# Tuning a minibinder against an Actinomycetes glyoxalase

The target, a glyoxalase from Actinomycetes: MVSEGIGALFLETHNWGKAARFFQALGYEIEFETDHQSGQLRSKVGPPVFIAEIPEDRTPGMQLVLRIADAEAAEQQLKDLGLEGPFEPTHFGTMMTTLRDPDGRVWGLQAPLSGHTSEQA

The starting design, an 81-residue minibinder: SEEITEEEHKQIVSDLIIYLLEAVFLEEEPDLSKVRESLEKLAKYKGIPEEAVDSFISILEKQPDPFGIYMVIKLIYQHFN

This is the structural model for those sequences.
Amino acid sequence: MVSEGIGALFLETHNWGKAARFFQALGYEIEFETDHQSGQLRSKVGPPVFIAEIPEDRTPGMQLVLRIADAEAAEQQLKDLGLEGPFEPTHFGTMMTTLRDPDGRVWGLQAPLSGHTSEQA
Amino acid sequence: SEEITEEEHKQIVSDLIIYLLEAVFLEEEPDLSKVRESLEKLAKYKGIPEEAVDSFISILEKQPDPFGIYMVIKLIYQHFN
């Protein structure tokens, strides 16, 4: 198995306060808030949501991040599907890259280094 | 020059995150030399090898859109805050 599913979500909004209250009403809690109309919310289960405010004249976007259990296995699987996305190691014990799906959407991919387990995403 | 205080560290984190978010807000590319300088100070304070900073810069180089910036902000909070 290459993917462990969605590990994070990035959302844009026209109003940070309203977006945060929307998720809080659904049981999320603010994990941290920046000094610039943005922050991360987390529920008891499932991936966290990072939300950032953008100007009203732009359409809010979104990006999903897949959690990958094994970067070496993922690179092999991606090669078999005809996609390329070598992971780049970080000094935090994680590896990251992006991929474009068949419809052109860019997905984030995050995996631990071989033999190292990260419990926080 | 040698070490920063906890309060200075928190200010650098906040200023860097604000700088990155303002770049998104203004549709401008952040100055990666400035970002690297700030990350190097944070890495030194946390005792993280300076080579880790290359990983953050690589994310911004490979994904020069707002979502690359949001990823870096999340990682800054998780590892340098």

Binder helix 4 lay across the target's strands, covering F10, E12, F32, Q40 and F50. Helix 1 ran past the target loops bearing H36 and R58, while helix 3 met the loop around H91 and F92.

All structures were modelled, and every binding outcome is a prediction from those models. Each variant was built on the template, the best design so far, and compared with it. Changes always refer to binder residues.

## 1. E22F

E22, in helix 1, rested against target H36. Applied to the template, E22F was predicted to disfavor binding strongly. The variant could not be placed reliably, so its contacts offered no explanation.

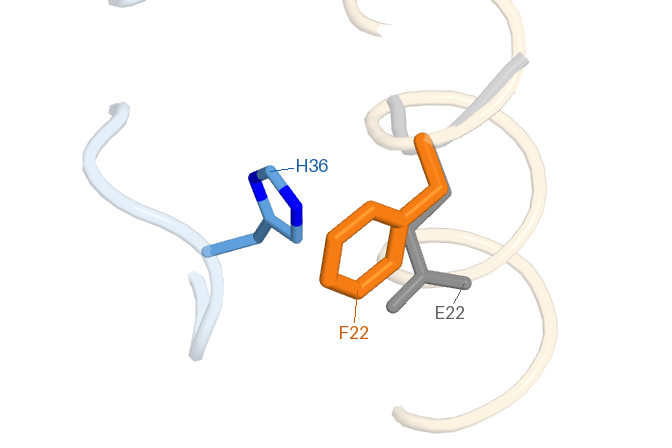
E22F laid onto the template's pose near target H36, with the old side chain gray, the new one orange and target residues blue. These views use one predicted model apiece and draw its polar contacts as dashes; some don't hold up in repeat predictions, and the text doesn't count them.

## 2. Y77F

Y77, in helix 4, lay against target F32. In the Y77F variant, predicted recognition of the target was intact, and the template stayed. F77 touched F32 and T34, suggesting that the hydroxyl was dispensable.

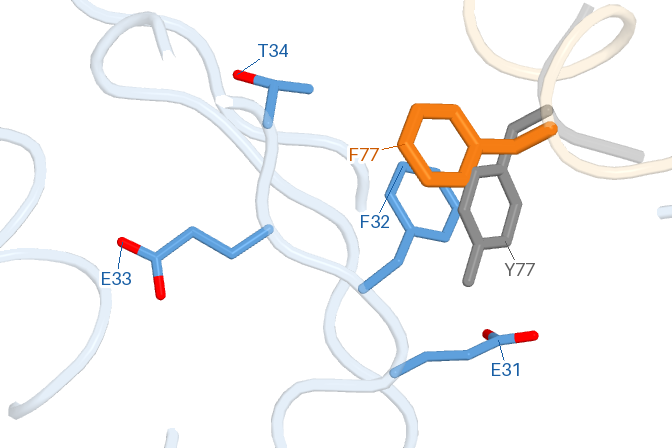
Y77F with target E31, F32, E33 and T34.

## 3. S55D

S55, in helix 3, touched target T90 and hydrogen-bonded to the P89 backbone. Following S55D, the complex showed improved predicted binding, and this variant became the template. D55 sat against T90 and H91, hydrogen-bonding to both the backbone and side chain of H91. A carboxylate can accept several hydrogen bonds, which probably helped it grip this loop.

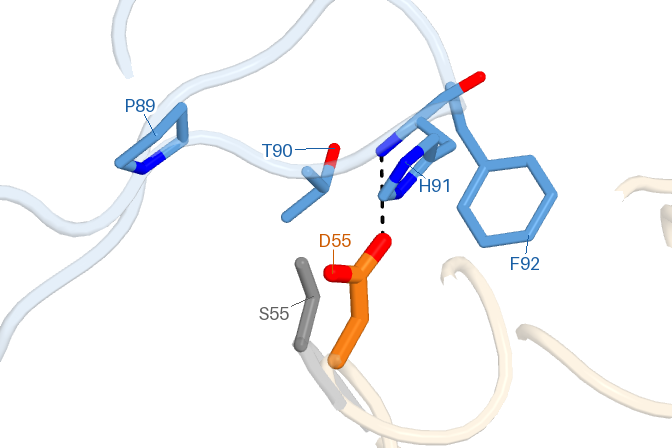
S55D with target P89, T90, H91 and F92.

## 4. D55N

This change put an amide in place of the carboxylate holding target H91. With D55N, the modelled complex seemed more loosely bound, so D55 stayed. N55 bonded instead to the backbone of target G93 and T94, and binder F56 lost touch with target F92. Since the two side chains are similar in size, the charge or the extra acceptor probably mattered.

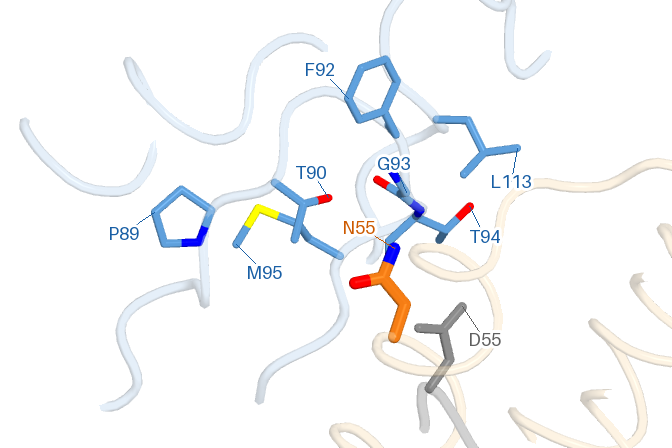
D55N with target P89, T90 and F92 through M95.

## 5. M71I

M71, in helix 4, touched target F10 and M96. According to the prediction, M71I made the binder no better or worse at holding the target, and it was not kept. I71 retained F10, while binder I59 picked up M96, perhaps compensating.

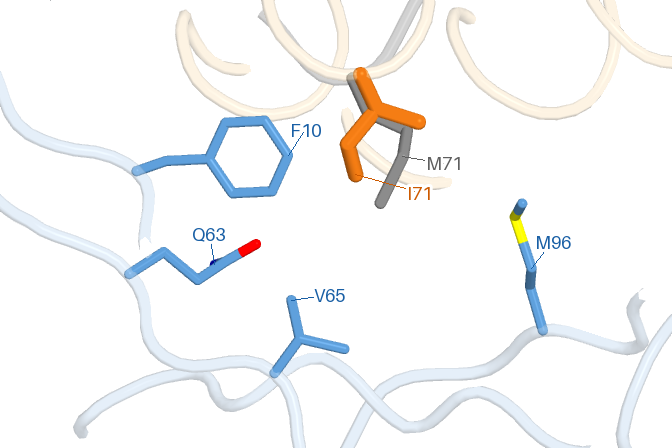
M71I with target F10, Q63, V65 and M96.

## 6. P66G

P66, in helix 4, only grazed target E12. Applied to the template, P66G was predicted to be binding-neutral and was set aside. Glycine made no lasting contact, but there had been little to lose.

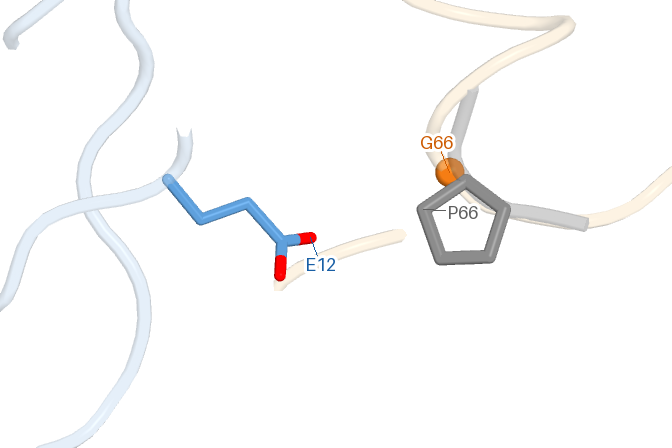
P66G with target E12.

## 7. K74E

K74, in helix 4, lay against target F10 and Q40 and hydrogen-bonded to Q40. In the K74E variant, predicted recognition was far poorer, and the change was dropped. E74 merely brushed target A8, F10, Q40 and P48. Glutamate probably could not replace lysine's long aliphatic stem or its hydrogen-bond-donating tip.

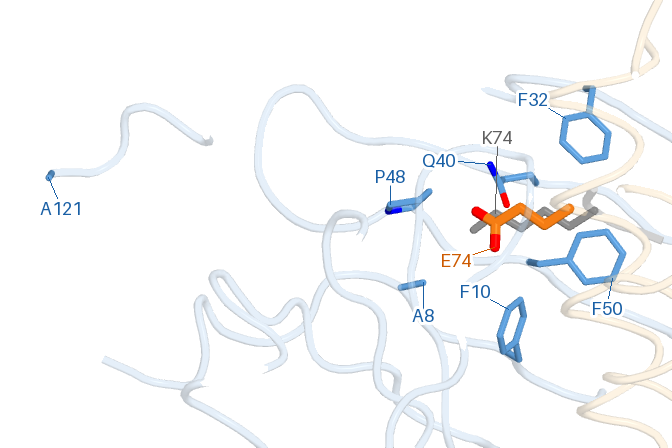
K74E with target A8, F10, F32, Q40, P48 and F50.

## 8. D55S+M71R+K74F

D55 had held target H91, M71 had touched F10 and M96, and K74 had bonded to Q40. Following these changes, the complex showed severely impaired predicted binding, and none was kept. S55 touched only T90, R71 retained methionine's partners, and F74 contacted F10, Q40 and P48 without a hydrogen bond. Reverting D55 probably contributed, but the three effects could not be separated.

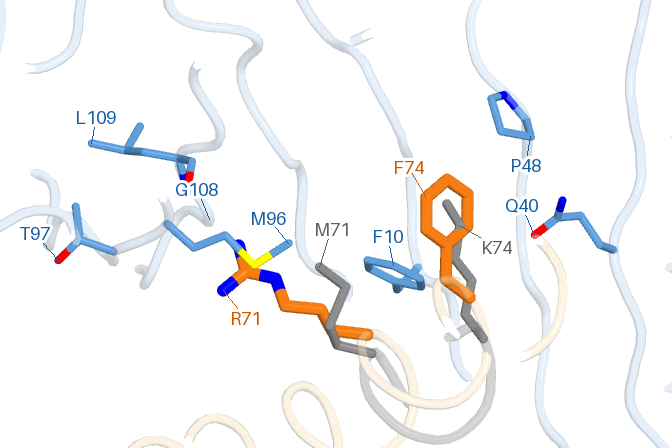
K74F and M71R with target F10, Q40, P48 and M96.

## 9. L26F

L26, in helix 1, made only glancing contact with target R58. With L26F, the modelled complex seemed just as tightly bound, and the template stood. F26 likewise only skimmed R58, so the position was probably too peripheral for the ring to help.

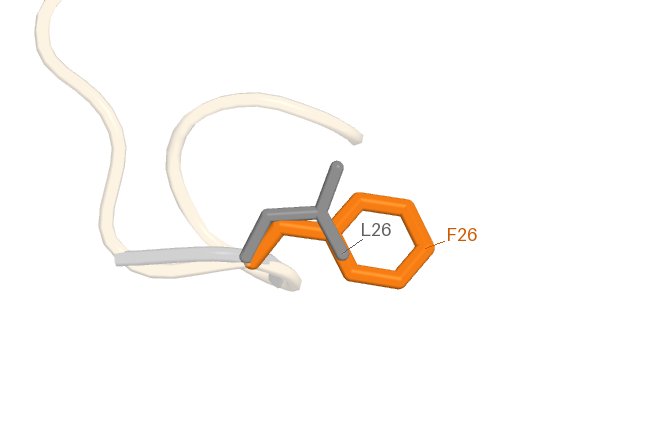
L26F, with no target residue near enough to draw.

## 10. I73F

I73, in helix 4, rested on target F50. According to the prediction, I73F made the binder much worse at holding the target, and it was discarded. F73 reached F32 and T34 as well as F50, but other contacts vanished: binder S14 with target D35, K74 with Q40, and Y77 with T34. The ring probably crowded its neighbors, costing more than it added.

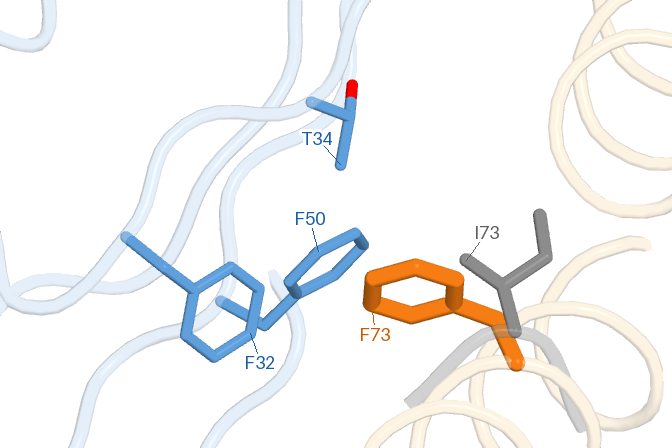
I73F with target F32, T34 and F50.

## 11. F67R+M71F+Y77W

In helix 4, F67 covered target F10, E12 and G61 through Q63, and M71 touched F10 and M96. Y77 now lay against target F32 and T34 and bonded to the E33 backbone. Applied to the template, this combination was predicted to disfavor binding heavily and was not kept. No dependable binding mode emerged. Replacing the broadly packed F67 with a charge was a plausible cause, though no variant tested it alone.

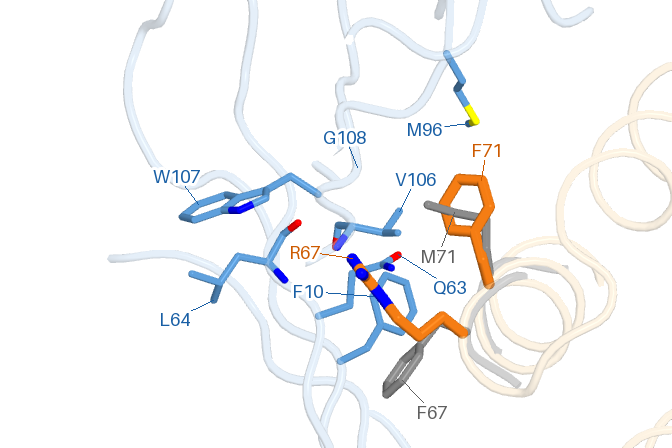
F67R and M71F laid onto the template's pose, with target F10, Q63, M96 and V106.

## 12. I18K

I18, in helix 1, touched target H36. In the I18K variant, predicted recognition was better, making this the new template. K18 still lay against H36, which also gained hydrogen bonds from binder S14 and packing from I17. The flexible lysine may have let the helix settle more closely around the histidine.

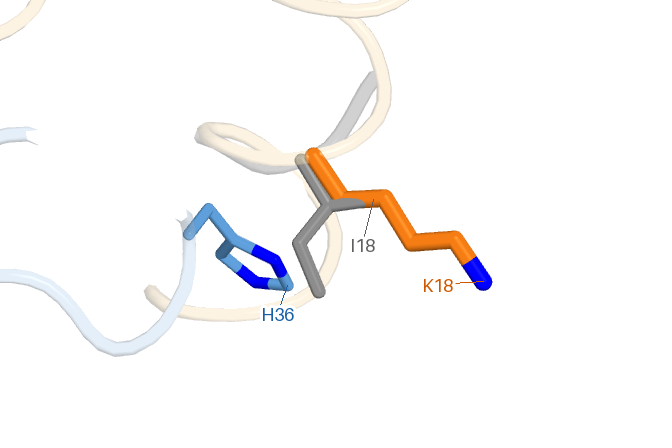
I18K with target H36.

## 13. K74M

K74 now touched target F10, Q40 and F50, still hydrogen-bonding to Q40. Following K74M, the complex showed impaired predicted binding, so lysine stayed. M74 contacted A8 and F10 but not Q40, and binder S14 and I17 let go of target H36. Methionine mimics lysine's stem without its amine, suggesting that hydrophobic packing alone was insufficient here.

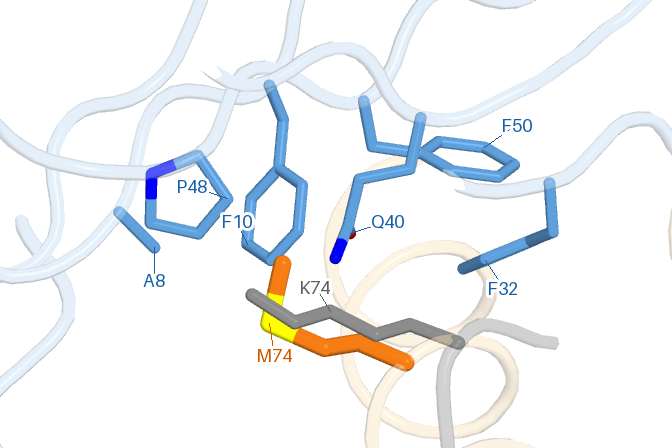
K74M with target A8, F10, F32, Q40, P48 and F50.

## 14. F25K+S33K+P66R

F25, in helix 1, lay against target I54 and P55 and made a backbone hydrogen bond to R58. S33, in helix 2, had no persistent target contact, and P66 grazed E12. With these changes, the modelled complex seemed more tightly bound, and all three entered the template.

K25 retained P55 and the bond to R58, K33 remained away from the target, and R66 formed a salt bridge with E12. Binder K62 also gained a bond to the target's E84 backbone. The salt bridge was the most obvious explanation, but no change was isolated.

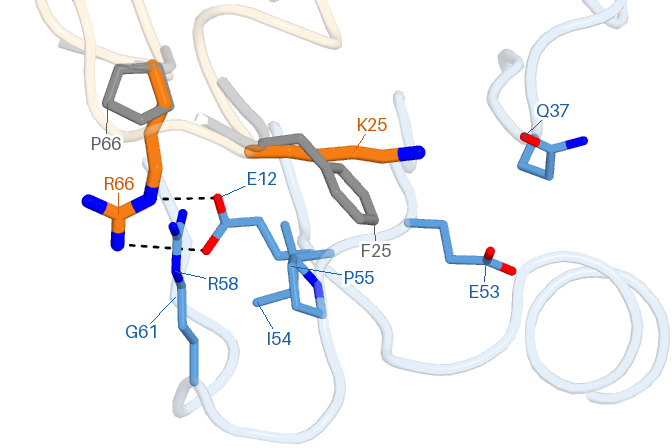
F25K and P66R with target E12, I54, P55 and R58.

## 15. F56L

F56, in helix 3, packed against target F92. According to the prediction, F56L left the binder far worse at holding the target, and it was dropped. L56 still touched F92, but binder I59 lost target M96, and K62 lost its bond to E84. The larger aromatic ring may have been needed to seat helix 3.

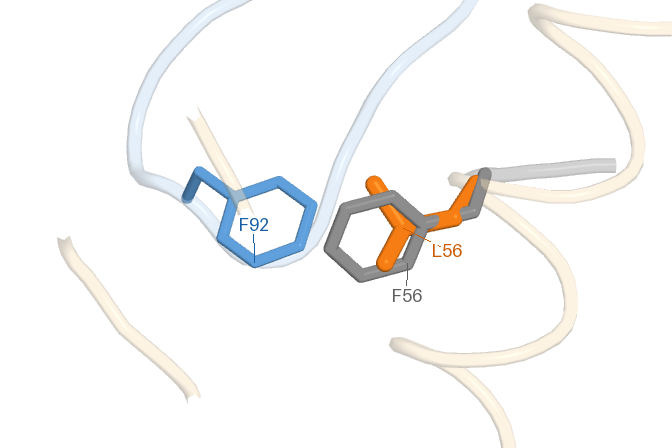
F56L with target F92.

## 16. Y77V

Y77 still contacted target F32 and T34 and bonded to the E33 backbone. Applied to the template, Y77V was predicted to be binding-neutral and was not adopted. V77 touched only F32. Together with Y77F, this suggested that a modest hydrophobic contact sufficed.

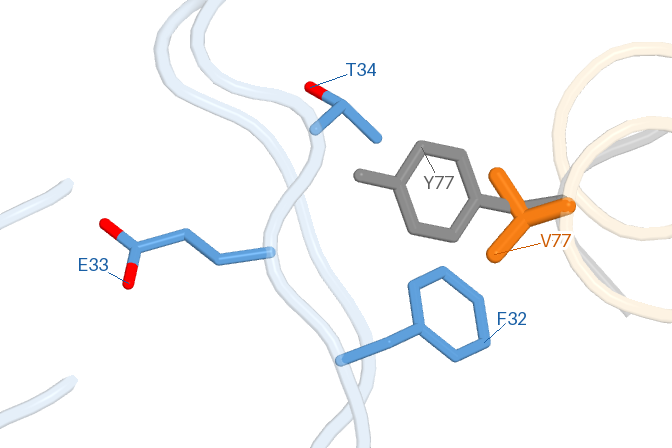
Y77V with target F32, E33 and T34.

## The final design

The best design was variant 14, carrying I18K+F25K+S33K+S55D+P66R. It was predicted to bind far better than the starting design, with a confidently modelled interface.

Its sequence: SEEITEEEHKQIVSDLIKYLLEAVKLEEEPDLKKVRESLEKLAKYKGIPEEAVDDFISILEKQPDRFGIYMVIKLIYQHFN

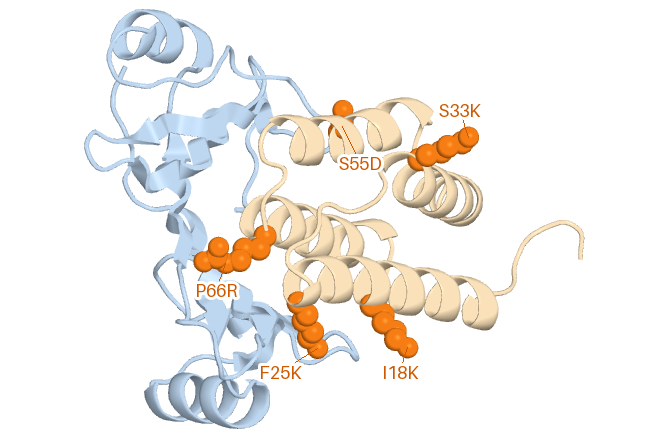
The final complex, with the target pale blue, the binder pale orange and side chains that differ from the start as orange spheres.

## What this target wants

The predictions favored a largely hydrophobic helix 4 across the target's strands, secured by polar contacts. Binder F67 and Y70 covered target F10 and its surroundings, although neither was changed alone. Position 73 suited isoleucine better than a bulky ring. Position 74 preferred lysine, whose stem packed while its tip bonded to target Q40. Arginine at 66, paired with target E12, belonged to a favorable combination.

At the flanking loops, the models favored aspartate at binder 55 for target H91, phenylalanine at 56 against F92, and lysine at 18 beside H36. Binder positions 26, 71 and 77 tolerated other hydrophobic side chains without predicted gain.

The predictions argued against phenylalanine at binder 22 or 73, asparagine at 55, leucine at 56, and glutamate or methionine at 74. Extra contacts from one side chain were no guarantee of better predicted binding when its neighbors lost theirs.